User: Which surface of glutathione peroxidase from Cochliobolus heterostrophus does this minibinder cover?

Target: MASATSFYEFKPKDKKGQPYDLSQLSNKVVLVVNTASKCGFTPQFEGLEKLYKDIKSKYPDDFEILGFPCNQFGGQDPGTNEEIQEFCQVNYGVSFPVLGKIDVNGSTADPAFEWLKNEKPGLMGLKRVKWNFEKFLIGRDGKVKGRWASTKKPEDLKAEIEKELSKK

Starting binder: DPYREALRELLAEAMAPARGEKKYKGLLTKERVYELYLEMVNNYFKDSDIVLSPDFVNEVFDESYYEFKNQ

The two are predicted to dock like this:
Amino acid sequence: MASATSFYEFKPKDKKGQPYDLSQLSNKVVLVVNTASKCGFTPQFEGLEKLYKDIKSKYPDDFEILGFPCNQFGGQDPGTNEEIQEFCQVNYGVSFPVLGKIDVNGSTADPAFEWLKNEKPGLMGLKRVKWNFEKFLIGRDGKVKGRWASTKKPEDLKAEIEKELSKK
Amino acid sequence: DPYREALRELLAEAMAPARGEKKYKGLLTKERVYELYLEMVNNYFKDSDIVLSPDFVNEVFDESYYEFKNQ
């Protein structure tokens, strides 16, 4: 877990509580976002969906977005996995995978997120996720290539994502 | 100053609900924003060697709150 060399070694739980084997995303560029349904940043789901569709139109087999719902920031995602899935579909037409709700900080943090934080620390070198809608970019090699705070809009990541996609 | 910039970023993130979706607009008072800001500051620095004085944390809030509210 802490000794992992690649994001693809992890198996976070999907919306049904079953392992989602990230090795199926090998050689893809992956944008990882911790999400919430009741946050001032929640409209970013619209930008994420547009970005997803836009990039997939050019790179249909090489790109994925993974949403990780999390209730640790202001209690802003209190619903069940089923309620969160319905919310994303009904309000934003989300077509990328939204996984099972996790913790991202503390002793109960999801192992994949603990690894992400260790690989790419944030502001002032601190590792903790600050708020909802932080982003991590995973390159084709399964390594973390970037990390951005909540205020970074999804549409502003297109150039960085395409840069990683152009690598073989 | 990196500490001041970090605190300003946390405040901007705490204020997002006050500037977000219409259904959340107006739900957050200055006092609630302050509570969220303190929660975020405490969370972010919790396991670090960095100790920020309450006066400094409050100074940044007072300097920046109305600036961000008017954006």

Advisor: It covers mostly loops, including the target's hydrophobic Leu123, Met124 and Leu126, basic Arg128 and Lys130, and aromatic Trp131, along with helical Phe41. All structures and outcomes here come from computation, with nothing measured at the bench.

User: What does P2A/E9N do? Binder Pro2 grazes target Met124, and Glu9 rests against Leu123 and Lys130.

Advisor: It is predicted to diminish binding. The variant cannot be placed reliably, so lost attraction between Glu9 and target Lys130 is only a possible cause.

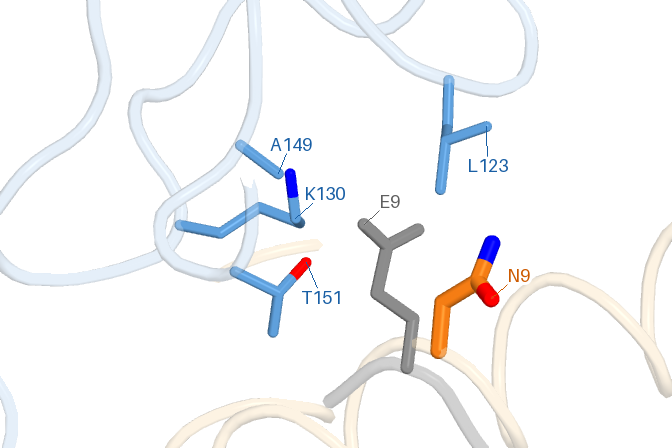
E9N near target Leu123 and Lys130, with the old side chain gray, the new one orange and target residues blue. Dashes in these pictures mark polar contacts in a single prediction; a bond that most other predictions lack is treated as absent in the text.

User: And E9D/Y24E/F45L? Besides Glu9, this changes binder Tyr24, which skims target Cys39, and Phe45, which lies against Met124 and Leu126.

Advisor: Predicted binding diminishes, with no dependable pose. Leucine may cover the hydrophobic loop less well, but the three effects cannot be separated.

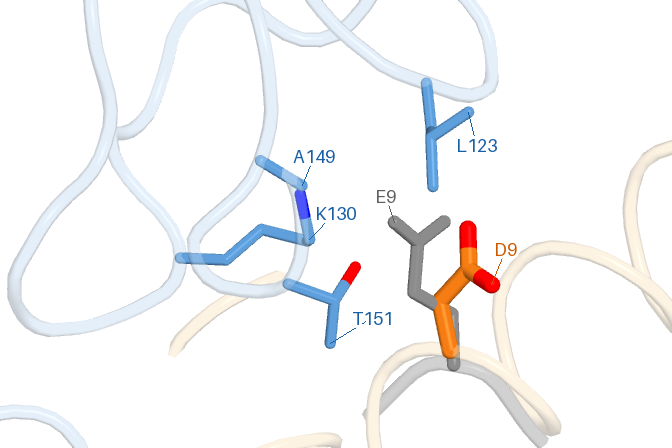
E9D beside target Leu123 and Lys130.

User: What about N43E/S48R/I50Y? Binder Asn43 hydrogen-bonds to target Arg128 and the Val129 backbone, while Ser48 brushes Leu126 and Ile50 packs against it.

Advisor: These substitutions are expected to diminish binding. The binder's placement is uncertain, though glutamate's inability to donate asparagine's side-chain hydrogen bonds could contribute.

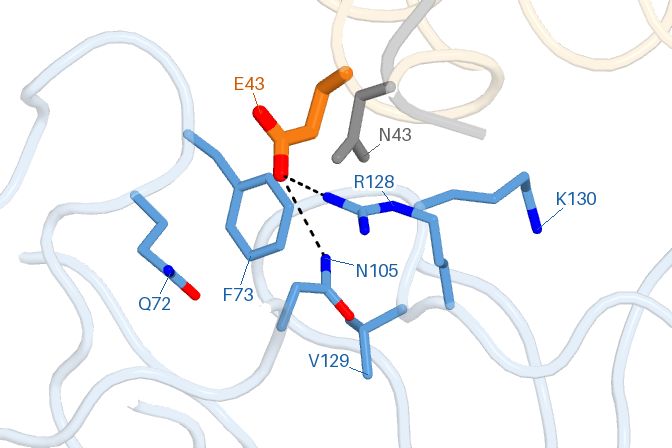
N43E among target Asn105, Arg128 and Val129.

User: How does Y3M/Y44D fare? Binder Tyr3 touches target Met124. Tyr44 hydrogen-bonds to the target backbone at Leu123 and Leu126 and packs against both, plus Arg128 and Lys130.

Advisor: It diminishes modelled binding and yields no trustworthy complex. Aspartate is probably too short and polar to replace Tyr44, although Met3 may share responsibility.

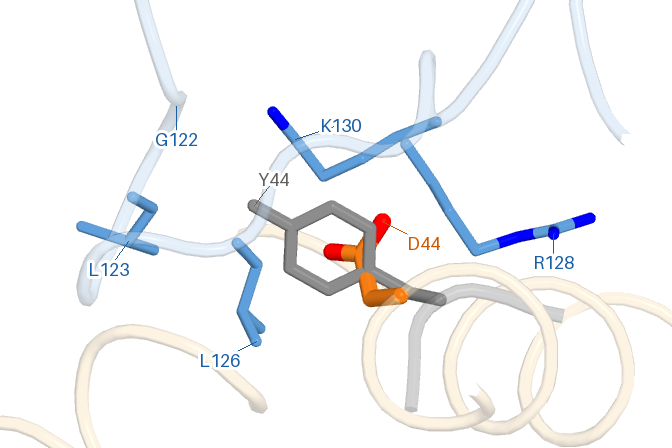
Y44D with target Leu123, Leu126, Arg128 and Lys130.

User: And A6W, where the binder's alanine sits against target Leu123 and Met124?

Advisor: Tryptophan is predicted to diminish binding, so the start remains the best design so far. No reliable pose shows why, but the large ring may not fit.

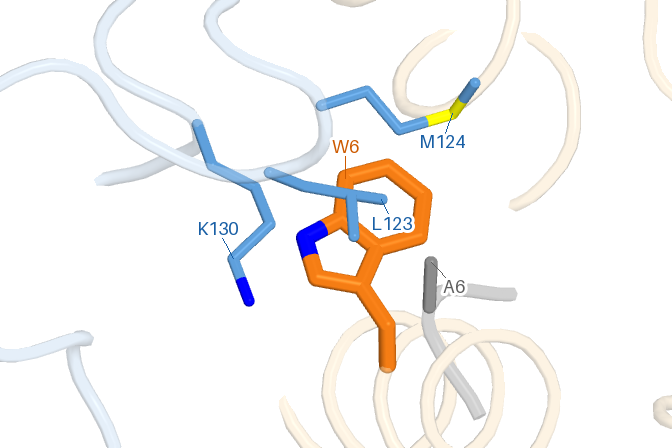
A6W next to target Leu123 and Met124.

User: What happens with P17E? Binder Pro17, in the first helix, only grazes target Gly40 and Gln76.

Advisor: It is predicted to boost binding greatly and becomes the best design so far. Glu17 packs against target Cys39, Phe41 and Trp131, and hydrogen-bonds to Gln76, Trp131 and the Gly40 backbone. Binder Glu21 also gains a hydrogen bond to Gln76. The carboxylate seems well placed to reach a cluster of donors, and removing proline may steady the helix.

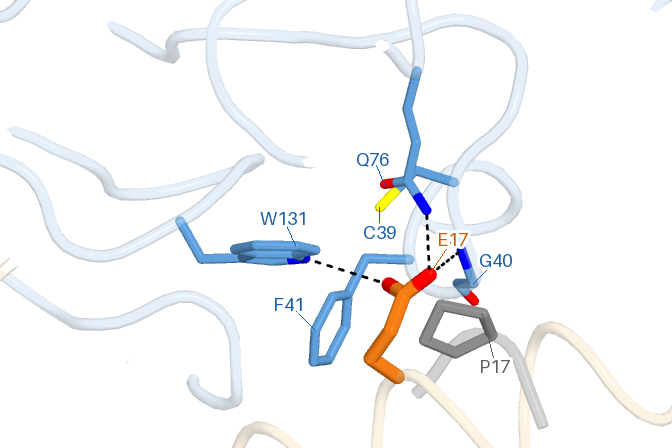
P17E among target Cys39, Gly40, Phe41, Gln76 and Trp131.

User: Building on that, what of E9D/G20P/D47E? Binder Glu9 touches target Leu123, Gly20 skims Gly40, and Asp47 forms a salt bridge with Arg128.

Advisor: Computed binding diminishes sharply. Glu47 keeps the bridge, while Asp9 and Pro20 hardly reach the target. Binder Glu17 loses its packing against Trp131 and Glu21 its bond to Gln76, though Asn43 gains target Phe73. Proline may distort the helix carrying those two glutamates.

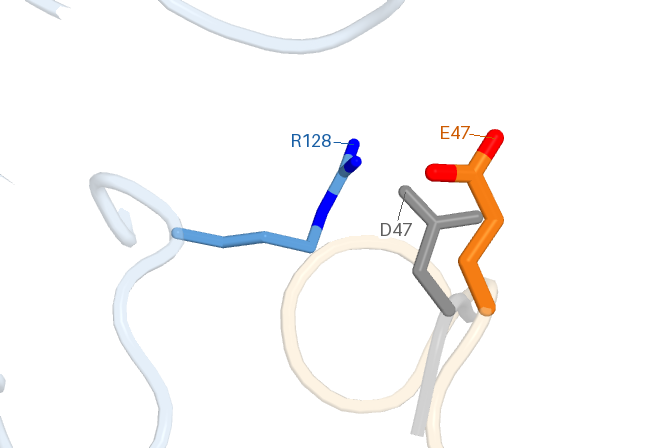
D47E beside target Arg128.

User: And L10Y/E17N/Y44R? Binder Leu10 leans on target Lys130, Glu17 holds its hydrogen-bond network, and Tyr44 lies along the target's Leu123 loop.

Advisor: Predicted binding is about unchanged, and the variant is not kept. Tyr10 still meets Lys130, while Asn17 retains only Phe41 and Trp131. Arg44 bonds to the target's Arg128 backbone and forms a salt bridge with Glu134, but sits near positive Lys130 and Arg147. Gains and losses may cancel.

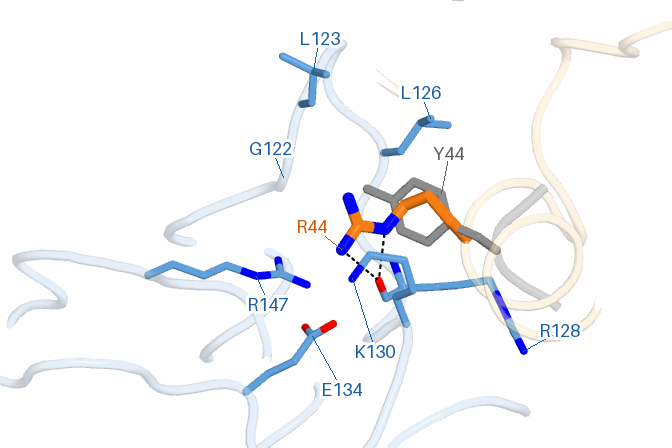
Y44R with target Arg128, Lys130, Glu134 and Arg147.

User: What about A12K/M40I? Binder Ala12 brushes target Thr151, and Met40 rests on Trp131.

Advisor: Modelled binding holds roughly level, so neither is carried forward. Lys12 finds no lasting partner and Ile40 still packs against Trp131, suggesting that another hydrophobic side chain can serve there.

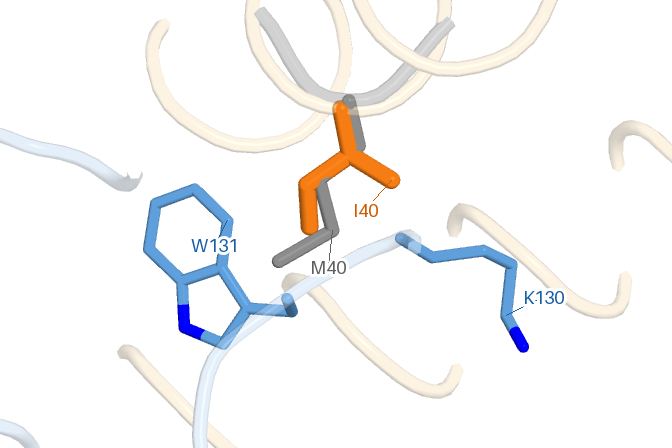
M40I near target Lys130 and Trp131.

User: How about A6M/Y44F/F45V? Binder Ala6, Tyr44 and Phe45 all contact the target loop bearing Leu123, Met124 and Leu126.

Advisor: The combination is predicted to diminish binding. Met6 keeps alanine's partners, but Phe44 lacks the hydroxyl for the backbone hydrogen bonds, and Val45 loses Met124 and scarcely reaches Leu126. Either loss could loosen the hold on this loop.

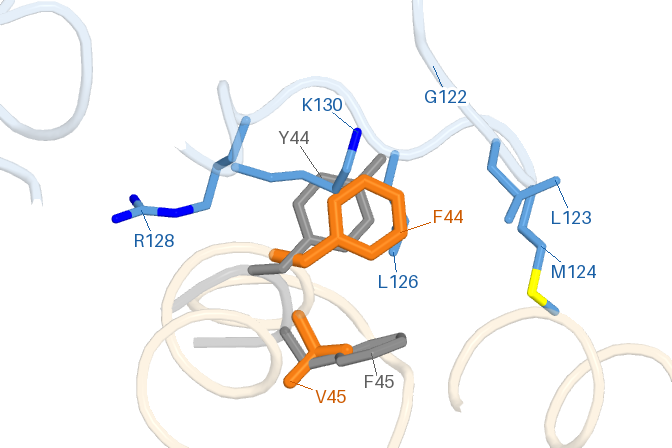
Y44F/F45V against target Leu123, Met124 and Leu126.

User: What does Y3K/E13I/F68L do? Binder Tyr3 touches target Met124, Glu13 pairs with Lys130 near negative Glu134, and Phe68 has no consistent target contact.

Advisor: It is predicted to boost binding, making a new best design so far. Ile13 nestles against target Phe41, Lys130, Trp131 and Ala149, Lys3 keeps Met124, and Leu68 stays off the interface. Hydrophobic packing and relief from charge repulsion plausibly outweigh the lost salt bridge, though the substitution at 13 is not tested alone.

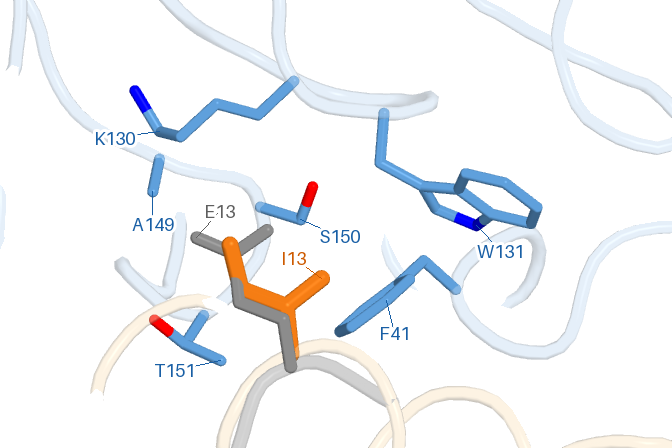
E13I among target Phe41, Lys130, Trp131 and Ala149.

User: And K3I, replacing the binder lysine now against target Met124?

Advisor: Expected binding stays much the same, and Lys3 is retained. Isoleucine touches Met124 as lysine and tyrosine do, so this contact appears undemanding.

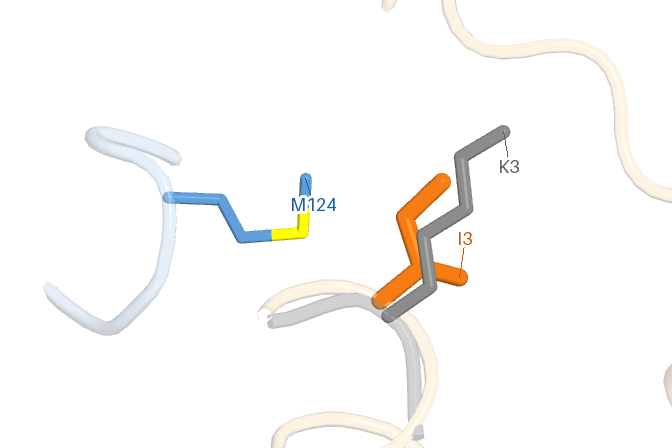
K3I beside target Met124.

User: What of I13E/E17V? Both binder residues pack against target Phe41 and Trp131, with Glu17 also supplying hydrogen bonds.

Advisor: Together they diminish predicted binding. Glu13 regains the Lys130 bridge and bonds to target Ser150, but again lies near Glu134. Val17 touches both rings without hydrogen bonding. Poorer packing at 13 and the missing polar network at 17 may both matter.

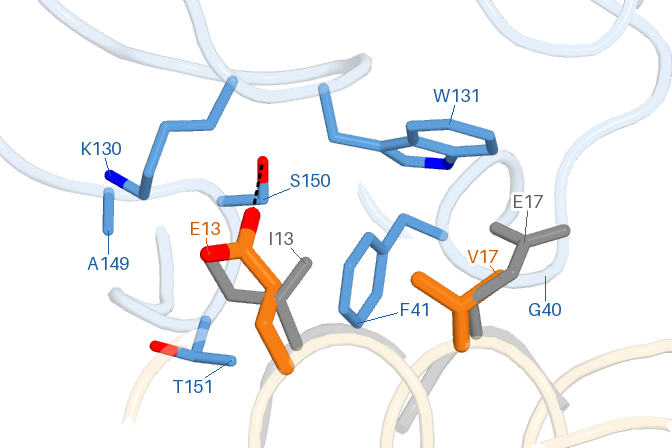
I13E/E17V with target Phe41, Lys130, Trp131 and Ser150.

User: How does L10F/Y44H fare? Binder Leu10 and Tyr44 both touch target Lys130, and Tyr44 bonds to the loop backbone.

Advisor: Binding is computed to diminish. Phe10 keeps Lys130, whereas His44 only packs against Leu126 and Arg128, and binder Asn43 loses a hydrogen bond to Arg128. Histidine probably falls short of the backbone groups that tyrosine reaches.

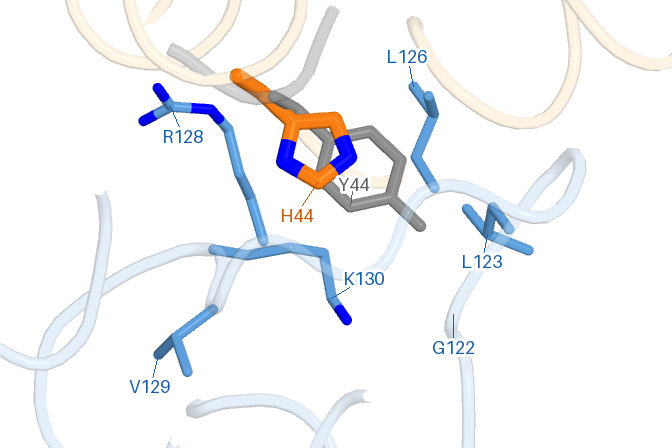
Y44H near target Leu123, Leu126 and Arg128.

User: And G20H, where the binder's glycine lightly brushes target Gly40?

Advisor: This is predicted to diminish binding greatly. His20 packs against Gly40, but binder Ile13 loses target Ala149, Glu17 loses Phe41, and Glu21 loses its bond to Gln76. Added bulk seems to push the helix away from more useful contacts.

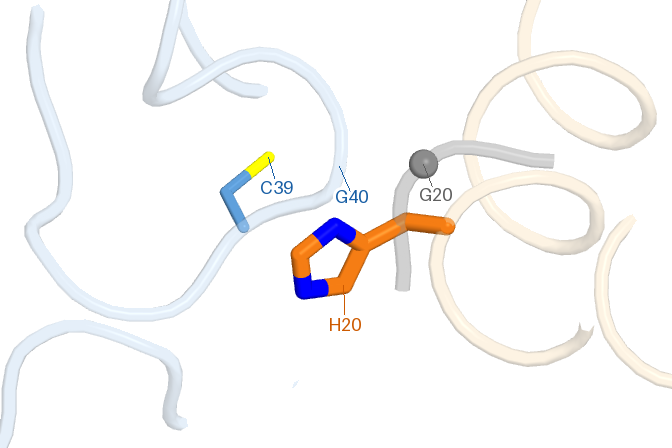
G20H next to target Cys39 and Gly40.

User: What about E17Y? Binder Glu17 hydrogen-bonds to target Gly40, Gln76 and Trp131.

Advisor: Modelled binding diminishes steeply. Tyr17 packs against Cys39, Phe41, Gln76 and Trp131 but hydrogen-bonds only to Gln76. Binder Leu36 also loses Trp131, and Glu39 its bond to the target's Gly74 backbone. The ring likely crowds a site better suited to a compact acceptor.

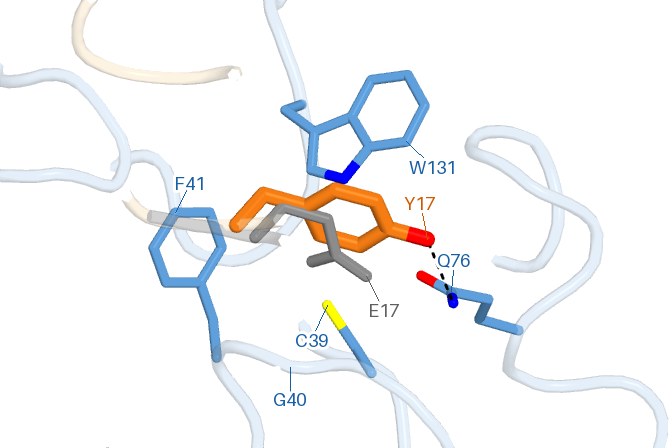
E17Y among target Gly40, Phe41, Gln76 and Trp131.

User: And M40E, at the binder methionine lying on target Trp131?

Advisor: It greatly diminishes predicted binding. Glu40 still touches Trp131, but binder Glu17 loses its hydrogen bond to that ring and its Phe41 contact, and Ile13 loses Ala149. Since isoleucine is tolerated here, the likely problem is burying a charge against the tryptophan that Glu17 also engages.

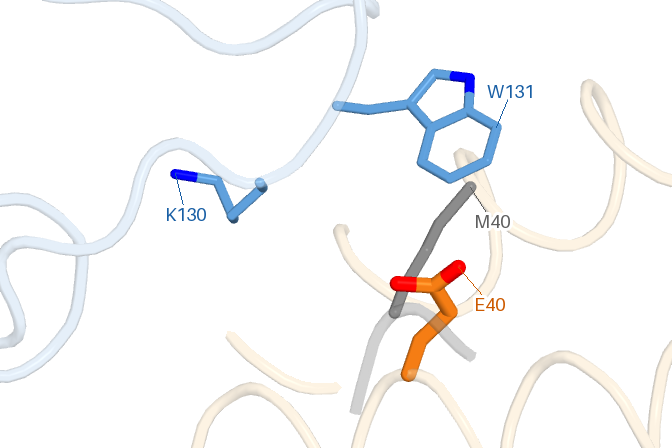
M40E beside target Lys130 and Trp131.

User: What does G26I/K46L do? Binder Gly26 sits in a loop with no regular target contact, and Lys46 lies against target Arg128.

Advisor: The pair is predicted to boost binding and joins the best design so far. Leu46 keeps the Arg128 packing without opposing two positive charges. Ile26 stays off the target, yet binder Tyr24 now packs against target Lys38 and Cys39 and bonds to the Cys39 backbone. Reduced repulsion, a reshaped binder loop or both could be responsible.

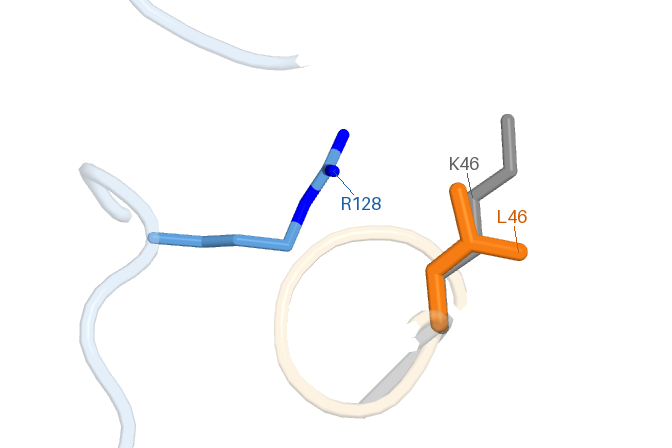
K46L against target Arg128.

User: How about E39D? Binder Glu39 bonds to the target's Gly74 backbone and touches Trp131.

Advisor: Predicted binding is essentially unaltered, and Glu39 stays. Asp39 loses the hydrogen bond and only grazes Trp131, so the contacts do not explain the level result.

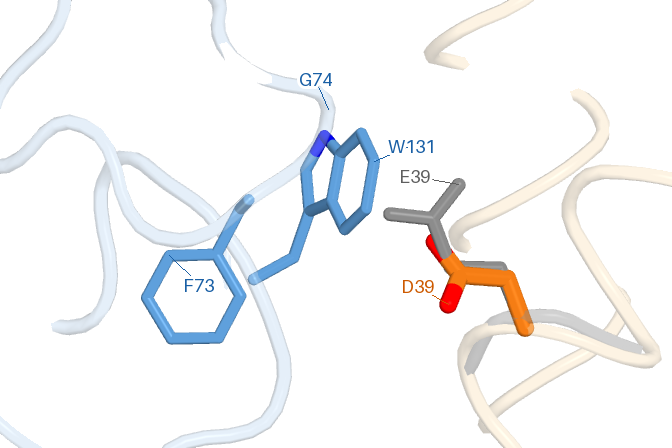
E39D near target Gly74 and Trp131.

User: Which design comes out best overall?

Advisor: The one carrying Y3K/E13I/P17E/G26I/K46L/F68L. It is predicted to bind far better than the start, with a confidently modelled interface.

Its sequence: DPKREALRELLAIAMAEARGEKKYKILLTKERVYELYLEMVNNYFLDSDIVLSPDFVNEVFDESYYELKNQ

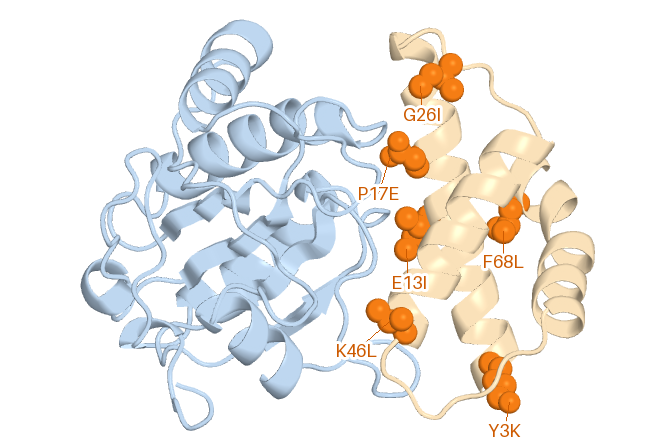
The final complex, with the target pale blue, the binder pale orange and side chains that differ from the start as orange spheres.

User: What does this target want from a binder?

Advisor: The predictions favor glutamate at binder position 17, hydrogen-bonding to target Gly40, Gln76 and Trp131, with hydrophobic side chains at 13 and 40 around that tryptophan. Along the target loop from Leu123 to Lys130, they favor binder Asn43 and Tyr44 for hydrogen bonds to the backbone, Phe45 for hydrophobic cover, and an uncharged residue at 46 beside Arg128. The evidence for 13 and for 43 through 46 is less direct, coming from combined substitutions.

Binder position 3 appears flexible. The predictions argue against tryptophan at 6, tyrosine or proline at 17 and a negative charge at 40, and they favor leaving glycine at 20, where the helix passes target Gly40.